# Fitting a minibinder to a polymerase beta nucleotidyltransferase domain

How does a small protein cover exposed hydrophobic side chains while accommodating the charges beside them? That was the problem posed by this site on a polymerase beta nucleotidyltransferase domain-containing protein from the Terrabacteria group. Every structure and binding effect here came from computer prediction, not measurement.

The target: MKNIETIALEVINEYPIKRAAFFGSAARGDMTATSDIDMLVEFLPDTRGILFFSLQIDLEEAFNRTVDLITFDALQHEAKEQFKKNVRQDVRIIYEREN

The 90-residue starting binder: EDILEKLDKIFDFAAAFPLNPRDYYKNPDFFEKLIEFLEPFFESEPFGDVLPELKELLPEDPNDPEGIPKFREDLRKVMKKIVRKLRERQ

Modelled complex:
Amino acid sequence: MKNIETIALEVINEYPIKRAAFFGSAARGDMTATSDIDMLVEFLPDTRGILFFSLQIDLEEAFNRTVDLITFDALQHEAKEQFKKNVRQDVRIIYEREN
Amino acid sequence: EDILEKLDKIFDFAAAFPLNPRDYYKNPDFFEKLIEFLEPFFESEPFGDVLPELKELLPEDPNDPEGIPKFREDLRKVMKKIVRKLRERQ
Repeated sequence: MKNIETIALEVINEYPIKRAAFFGSAARGDMTATSDIDMLVEFLPDTRGILFFSLQIDLEEAFNRTVDLITFDALQHEAKEQFKKNVRQDVRIIYEREN
Repeated sequence: EDILEKLDKIFDFAAAFPLNPRDYYKNPDFFEKLIEFLEPFFESEPFGDVLPELKELLPEDPNDPEGIPKFREDLRKVMKKIVRKLRERQ
């Protein structure tokens, strides 16, 4: 059985990613059969924005589920404090590049 | 080529777009100006079928708090559609 972390890492390895995390039910381990997979990513500097959408497509294909993908930077600029609080409450880092 | 540079700018904007962008509060016609910037880009092939969807995304009331999250979601769907079309042509 492949877990969602292994599936995500196989896709992420093909991309210039500094760090990636689950949030929401994926981070807590209480997903249902129809749950979206909630993810945060940070790309390396100077990464083209097209790769965000390419990554989202590849993740959705690998999981066979909708992936709600946001960047750590977009979360930082979110004006709704309750949304930021809810996301940050349940973050689980699954990948982090050492440089 | 100017179109490739505009593509990169659109993708960069869409990938970084928060639900409640600060620039919206400072410039209420922000989305109309953005679409006017993007329009010439989408008039060319292969992306010509995407432009009508972008024009339909503009909020009718820029002060409607529900309009920004809807625009963001629909813009991101259009960006994925463009990526899929580019993959099909390779």

The binder's first and fourth helices met a target helix bearing F52, F53 and I57, with R48, D58 and E60 nearby. Each candidate carried substitutions in the incumbent, the best binder so far, and was compared with it.

## 1. Positions 11, 15 and 19

With F to A at position 11, A to L at 15 and L to E at 19 in place, predicted binding fell. The first helix kept its packing partners, and L15 added target G49. In the binder's loop, however, E19 lost leucine's backbone hydrogen bond to target E78 and its packing on E78 and F83.

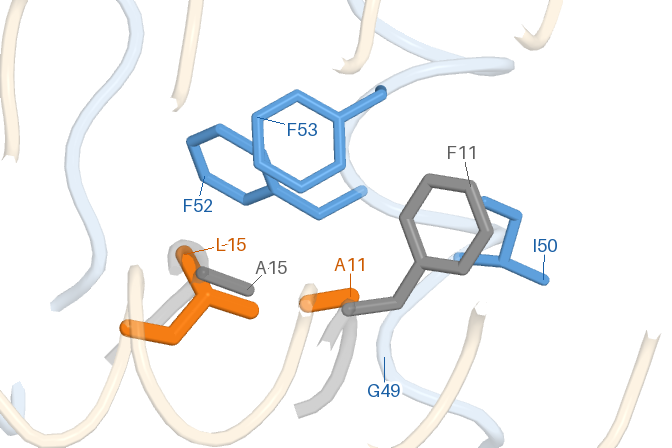
A to L at 15 and F to A at 11 beside target G49, I50, F52 and F53, with old side chains gray, new ones orange and target residues blue. The close-ups each come from a single predicted structure, whose polar contacts are dashed; some don't hold up in repeat predictions, and the text doesn't count them.

## 2. Positions 12 and 18

After D to P at position 12 and P to L at 18, the binder showed a large loss in predicted affinity. L18 reached target F53, but position 12 lost its hydrogen bond to the target's G49 backbone, and binder A15 left both phenylalanines. Proline may have distorted the first helix.

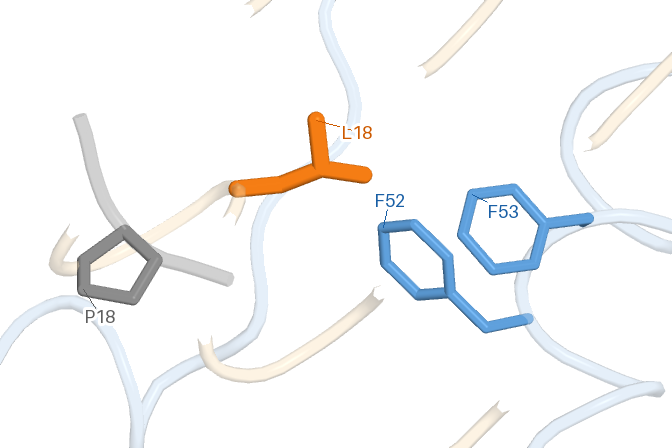
P to L at 18 near target F52 and F53, with the old binder superimposed on the new pose.

## 3. Positions 14 and 83

After A to E at position 14 and V to F at 83, the binder was predicted to hold on far more loosely. No reliable pose emerged. A14 had touched target F53, and V83 had lain against I50, S54 and I57, so either added charge or added bulk could have spoiled the fit.

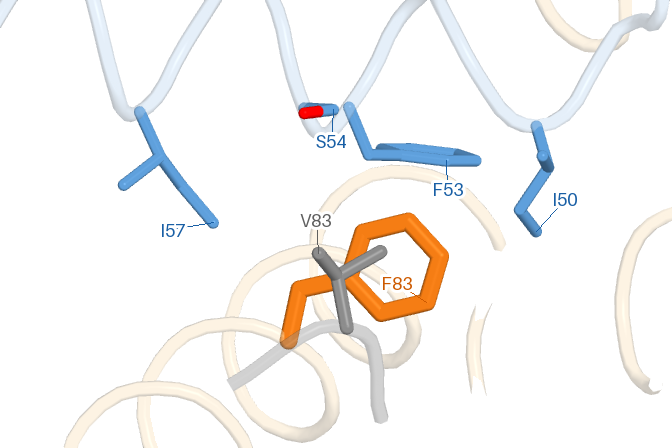
V to F at 83 with target I50, F53, S54 and I57.

## 4. Positions 12 and 79

Changing D to E at position 12 and M to F at 79 sent computed binding sharply down. The longer acid lost the hydrogen bond to target G49, though binder D8 picked one up, and F79 still packed on target F53. These contacts hardly explained so large a drop.

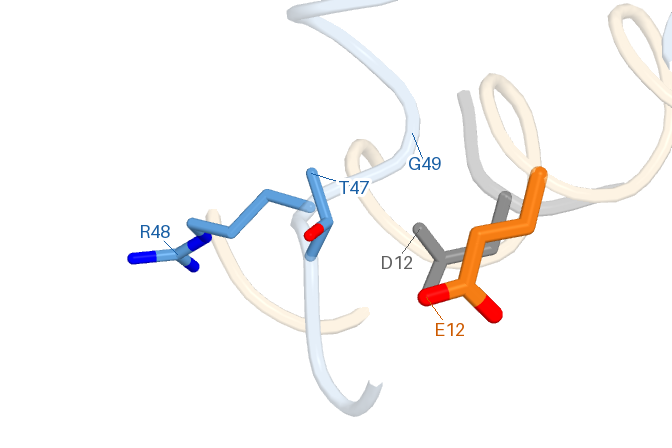
D to E at 12 with target T47, R48 and G49.

## 5. Positions 11 and 15

With F to V at position 11 and A to Y at 15, the target was predicted to be engaged far worse, and the binder's placement was uncertain. Both original residues had touched target F53. Valine suits helices poorly, and tyrosine may have been too bulky.

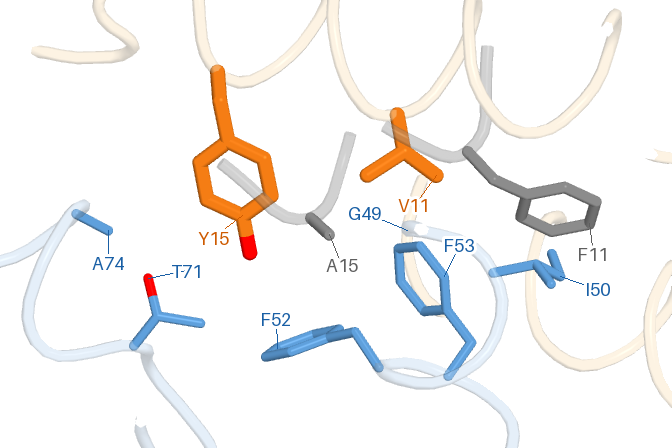
F to V at 11 and A to Y at 15 with target G49, I50, F52 and F53.

## 6. Positions 15 and 76

So here was the forecast for A to I at position 15 with R to V at 76: about the same binding. I15 added target G49, while V76 kept F53 but lost F52 and a hydrogen bond to the target's L69 backbone. Gains and losses perhaps cancelled, and the incumbent stayed.

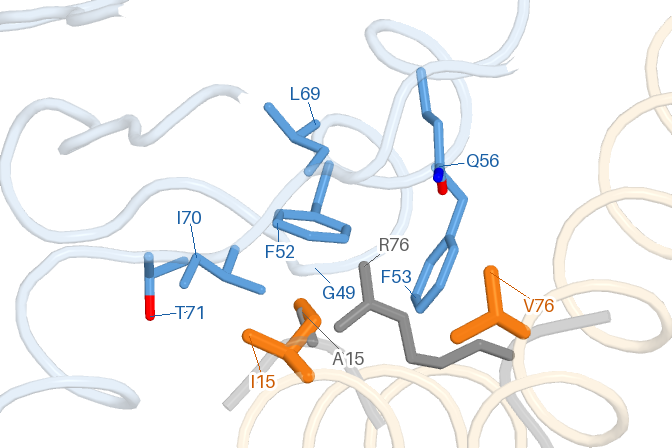
A to I at 15 and R to V at 76 with target G49, F52, F53 and L69.

## 7. Positions 18 and 19

With P to V at position 18 and L to V at 19 in place, modelled binding stayed level. The loop traded target E78 and F83 for F52, F53, T71 and A74, apparently an equally acceptable resting place. Neither substitution was kept.

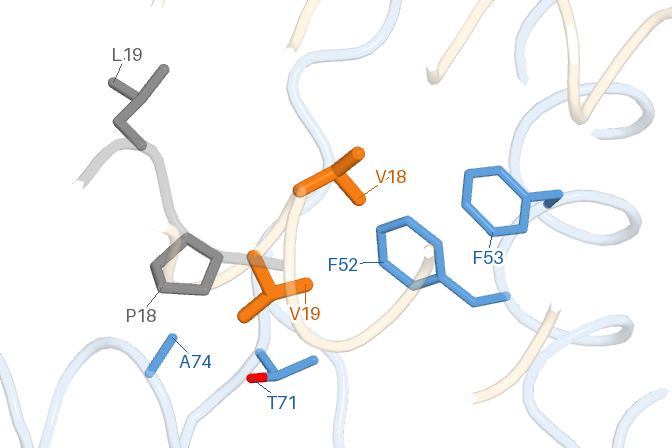
P to V at 18 and L to V at 19 near target F52, F53, T71 and A74, with the old binder superimposed on the new pose.

## 8. Positions 19, 80 and 87

After L to R at position 19, K to S at 80 and R to S at 87, predicted affinity dropped. R19 gained a salt bridge to target D68. But the short serines in the fourth helix gave up bridges to target E60 and D58, a hydrogen bond to S54 and packing on F53 and Q56, which probably cost more.

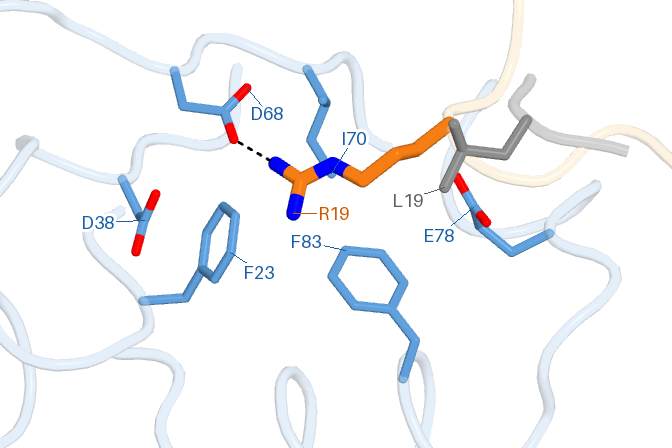
L to R at 19 with target D68, E78 and F83.

## 9. Positions 15 and 19

After A to G at position 15 and L to F at 19, the modelled grip was much looser. G15 only grazed target F53, and F19 exchanged E78 and F83 for A74. Glycine offers no side chain for packing and destabilizes helices, making it a plausible contributor.

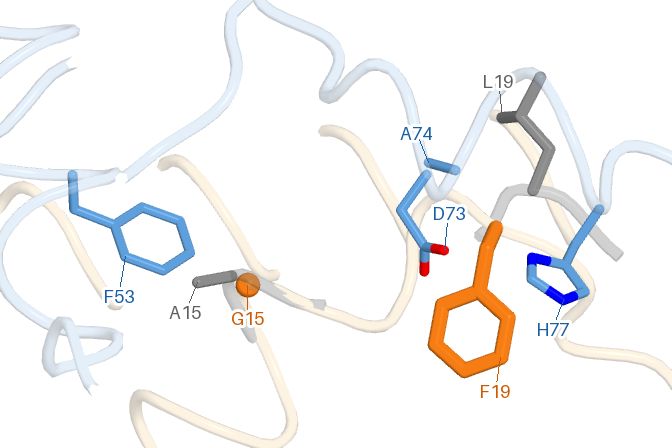
A to G at 15 and L to F at 19 near target F53 and A74, with the old binder superimposed on the new pose.

## 10. Positions 11, 80 and 86

Making F to V at position 11, K to Y at 80 and L to V at 86 drove predicted binding far down. No dependable pose remained. Binder L86 had been peripheral, so the likelier losses were F11's ring and binder K80's salt bridge to target E60.

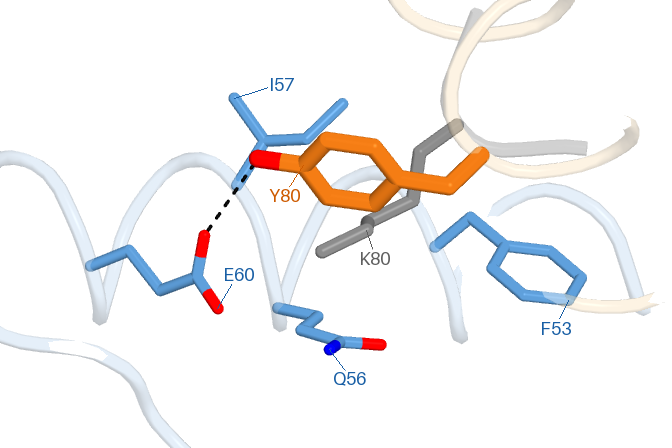
K to Y at 80 with target F53, Q56, I57 and E60.

## 11. Positions 11, 19 and 22

With F to R at position 11, L to A at 19 and R to E at 22, computed engagement was far worse, without a trustworthy pose. R22 had scarcely reached the target, and alanine trimmed the loop's packing side chain. Arginine at 11 would have brought charge against target I50 and F53, probably a poor match.

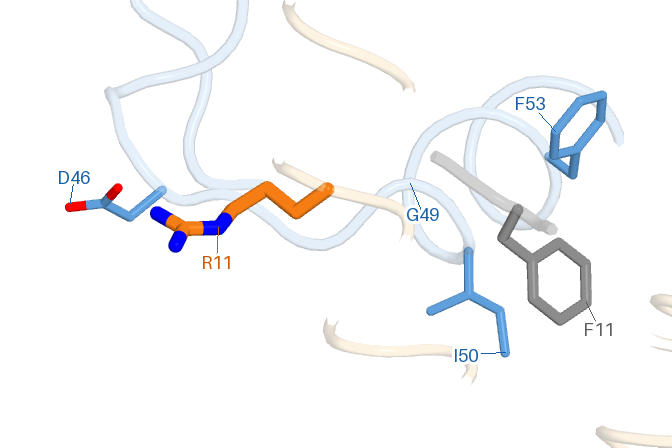
F to R at 11 near target G49, I50 and F53, with the candidate superimposed on the earlier design's pose.

## 12. Positions 20 and 79

For N to R at position 20 with M to F at 79, the forecast was much weaker binding. R20 lost asparagine's hydrogen bond to target E78 and its packing on target A79 and K80. F79 still touched target F53, but binder A15 no longer did. Both candidates carrying F79 had fared badly, which made the ring suspect without isolating it.

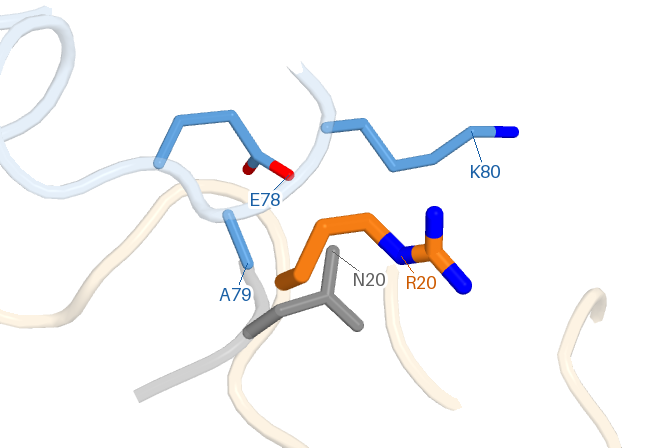
N to R at 20 with target E78, A79 and K80.

## 13. Positions 8, 15 and 69

With D to L at position 8, A to L at 15 and P to D at 69 in place, predicted binding rose, and this became the incumbent. L8 packed on target R48 and I50, while binder E5 and D12 took over salt bridging to R48. L15 covered target G49, F52 and F53, and binder D69 formed a new bridge to target K80. Broader packing and charge pairing probably helped, though credit could not be divided.

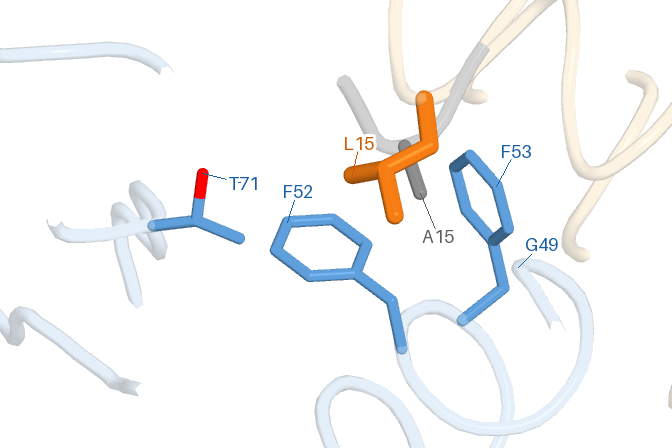
A to L at 15 with target G49, F52, F53 and T71.

## 14. Positions 14 and 84

After A to L at position 14 and R to K at 84, predicted affinity slipped below the new incumbent's. K84 packed on target I57 just as arginine had, whereas L14 lost alanine's contact with F53. That suggested little room at position 14.

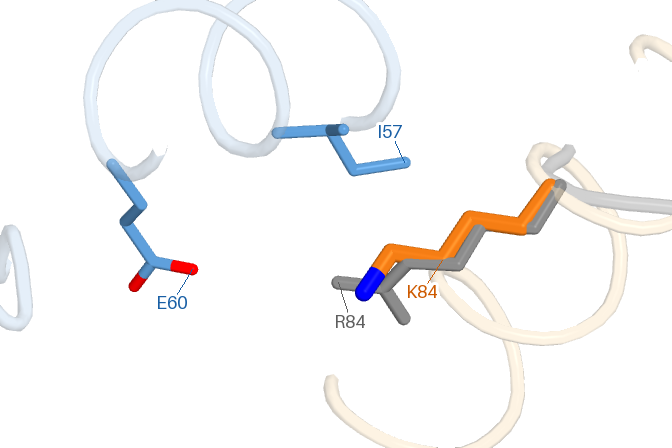
R to K at 84 with target I57 and E60.

## 15. Positions 11, 80 and 87

After F to Q at position 11, K to M at 80 and R to N at 87, the predicted hold was far looser, with no convincing pose. The candidate lacked both the ring that had packed on target G49, I50 and F53 and the positive charges that had paired with E60 and D58.

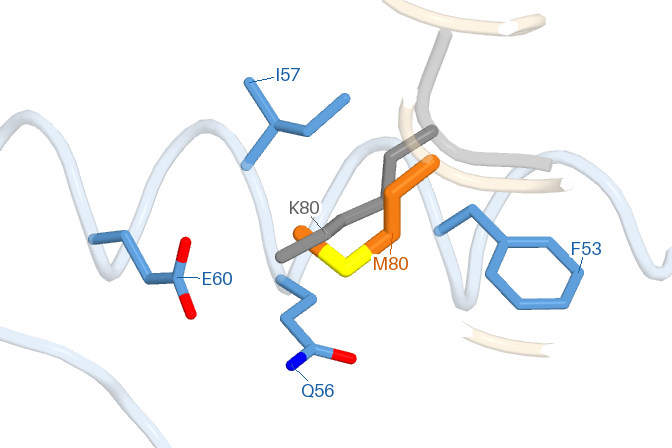
K to M at 80 with target F53, Q56, I57 and E60.

## 16. Positions 11 and 19

When F to A at position 11 and L to E at 19 were made, computed binding went down. A11 kept target I50 and F53 but lost G49, and E19 sat close to the like charge of target E78. Thinner packing, repulsion or both could have been responsible.

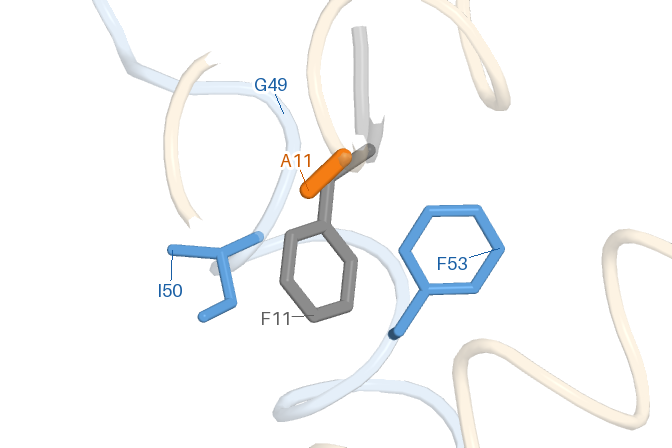
F to A at 11 with target G49, I50 and F53.

## 17. Positions 28 and 84

With P to K at position 28 and R to K at 84, the target was predicted to be engaged better, and both substitutions were kept. The contacts did not explain it: position 28 stayed clear of the target, K84 still packed on I57, and binder R76 lost target F52. Removing proline may have steadied the second helix, but that was not tested alone.

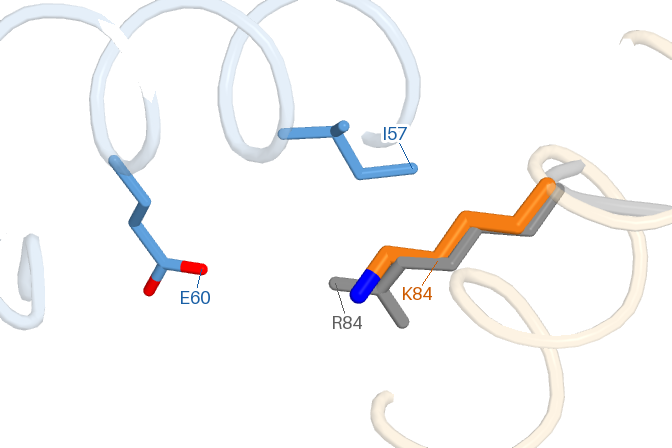
R to K at 84 with target I57 and E60.

## What the target wants

Candidate 17 was the best overall, carrying L8, L15, K28, D69 and K84. It had a confidently modelled interface and far better predicted binding than the start.

Its sequence: EDILEKLLKIFDFALAFPLNPRDYYKNKDFFEKLIEFLEPFFESEPFGDVLPELKELLPEDPNDPEGIDKFREDLRKVMKKIVKKLRERQ

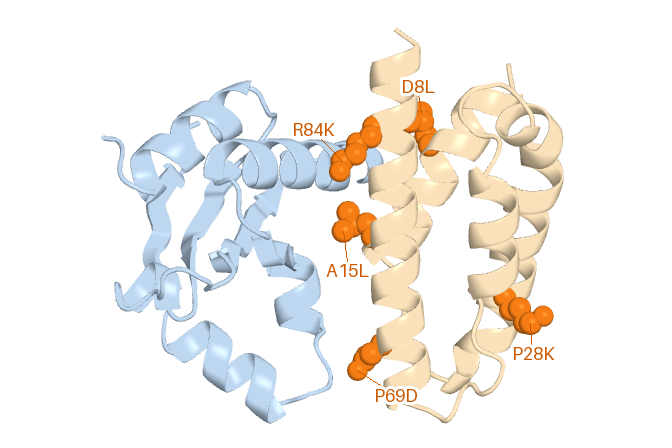
The final complex, with the target pale blue, the binder pale orange and side chains that differ from the start as orange spheres.

The predictions favored a nonpolar cover for target F53, built from the binder's aromatic F11, small A14, aliphatic L15 and flexible M79, with compact V83 against target I57. Around it they favored complementary charges: binder E5 and D12 for target R48, with L8 packed alongside, and binder D69 for target K80. Long, basic binder K80 and R87 reached target E60 and D58.

They disfavored candidates that replaced F11, enlarged A14 or V83, removed the charges at binder 80 and 87, or carried proline or glutamate at 12, glycine or tyrosine at 15, glutamate at 19 or phenylalanine at 79. Since substitutions always came in groups, each of these warnings remains an inference.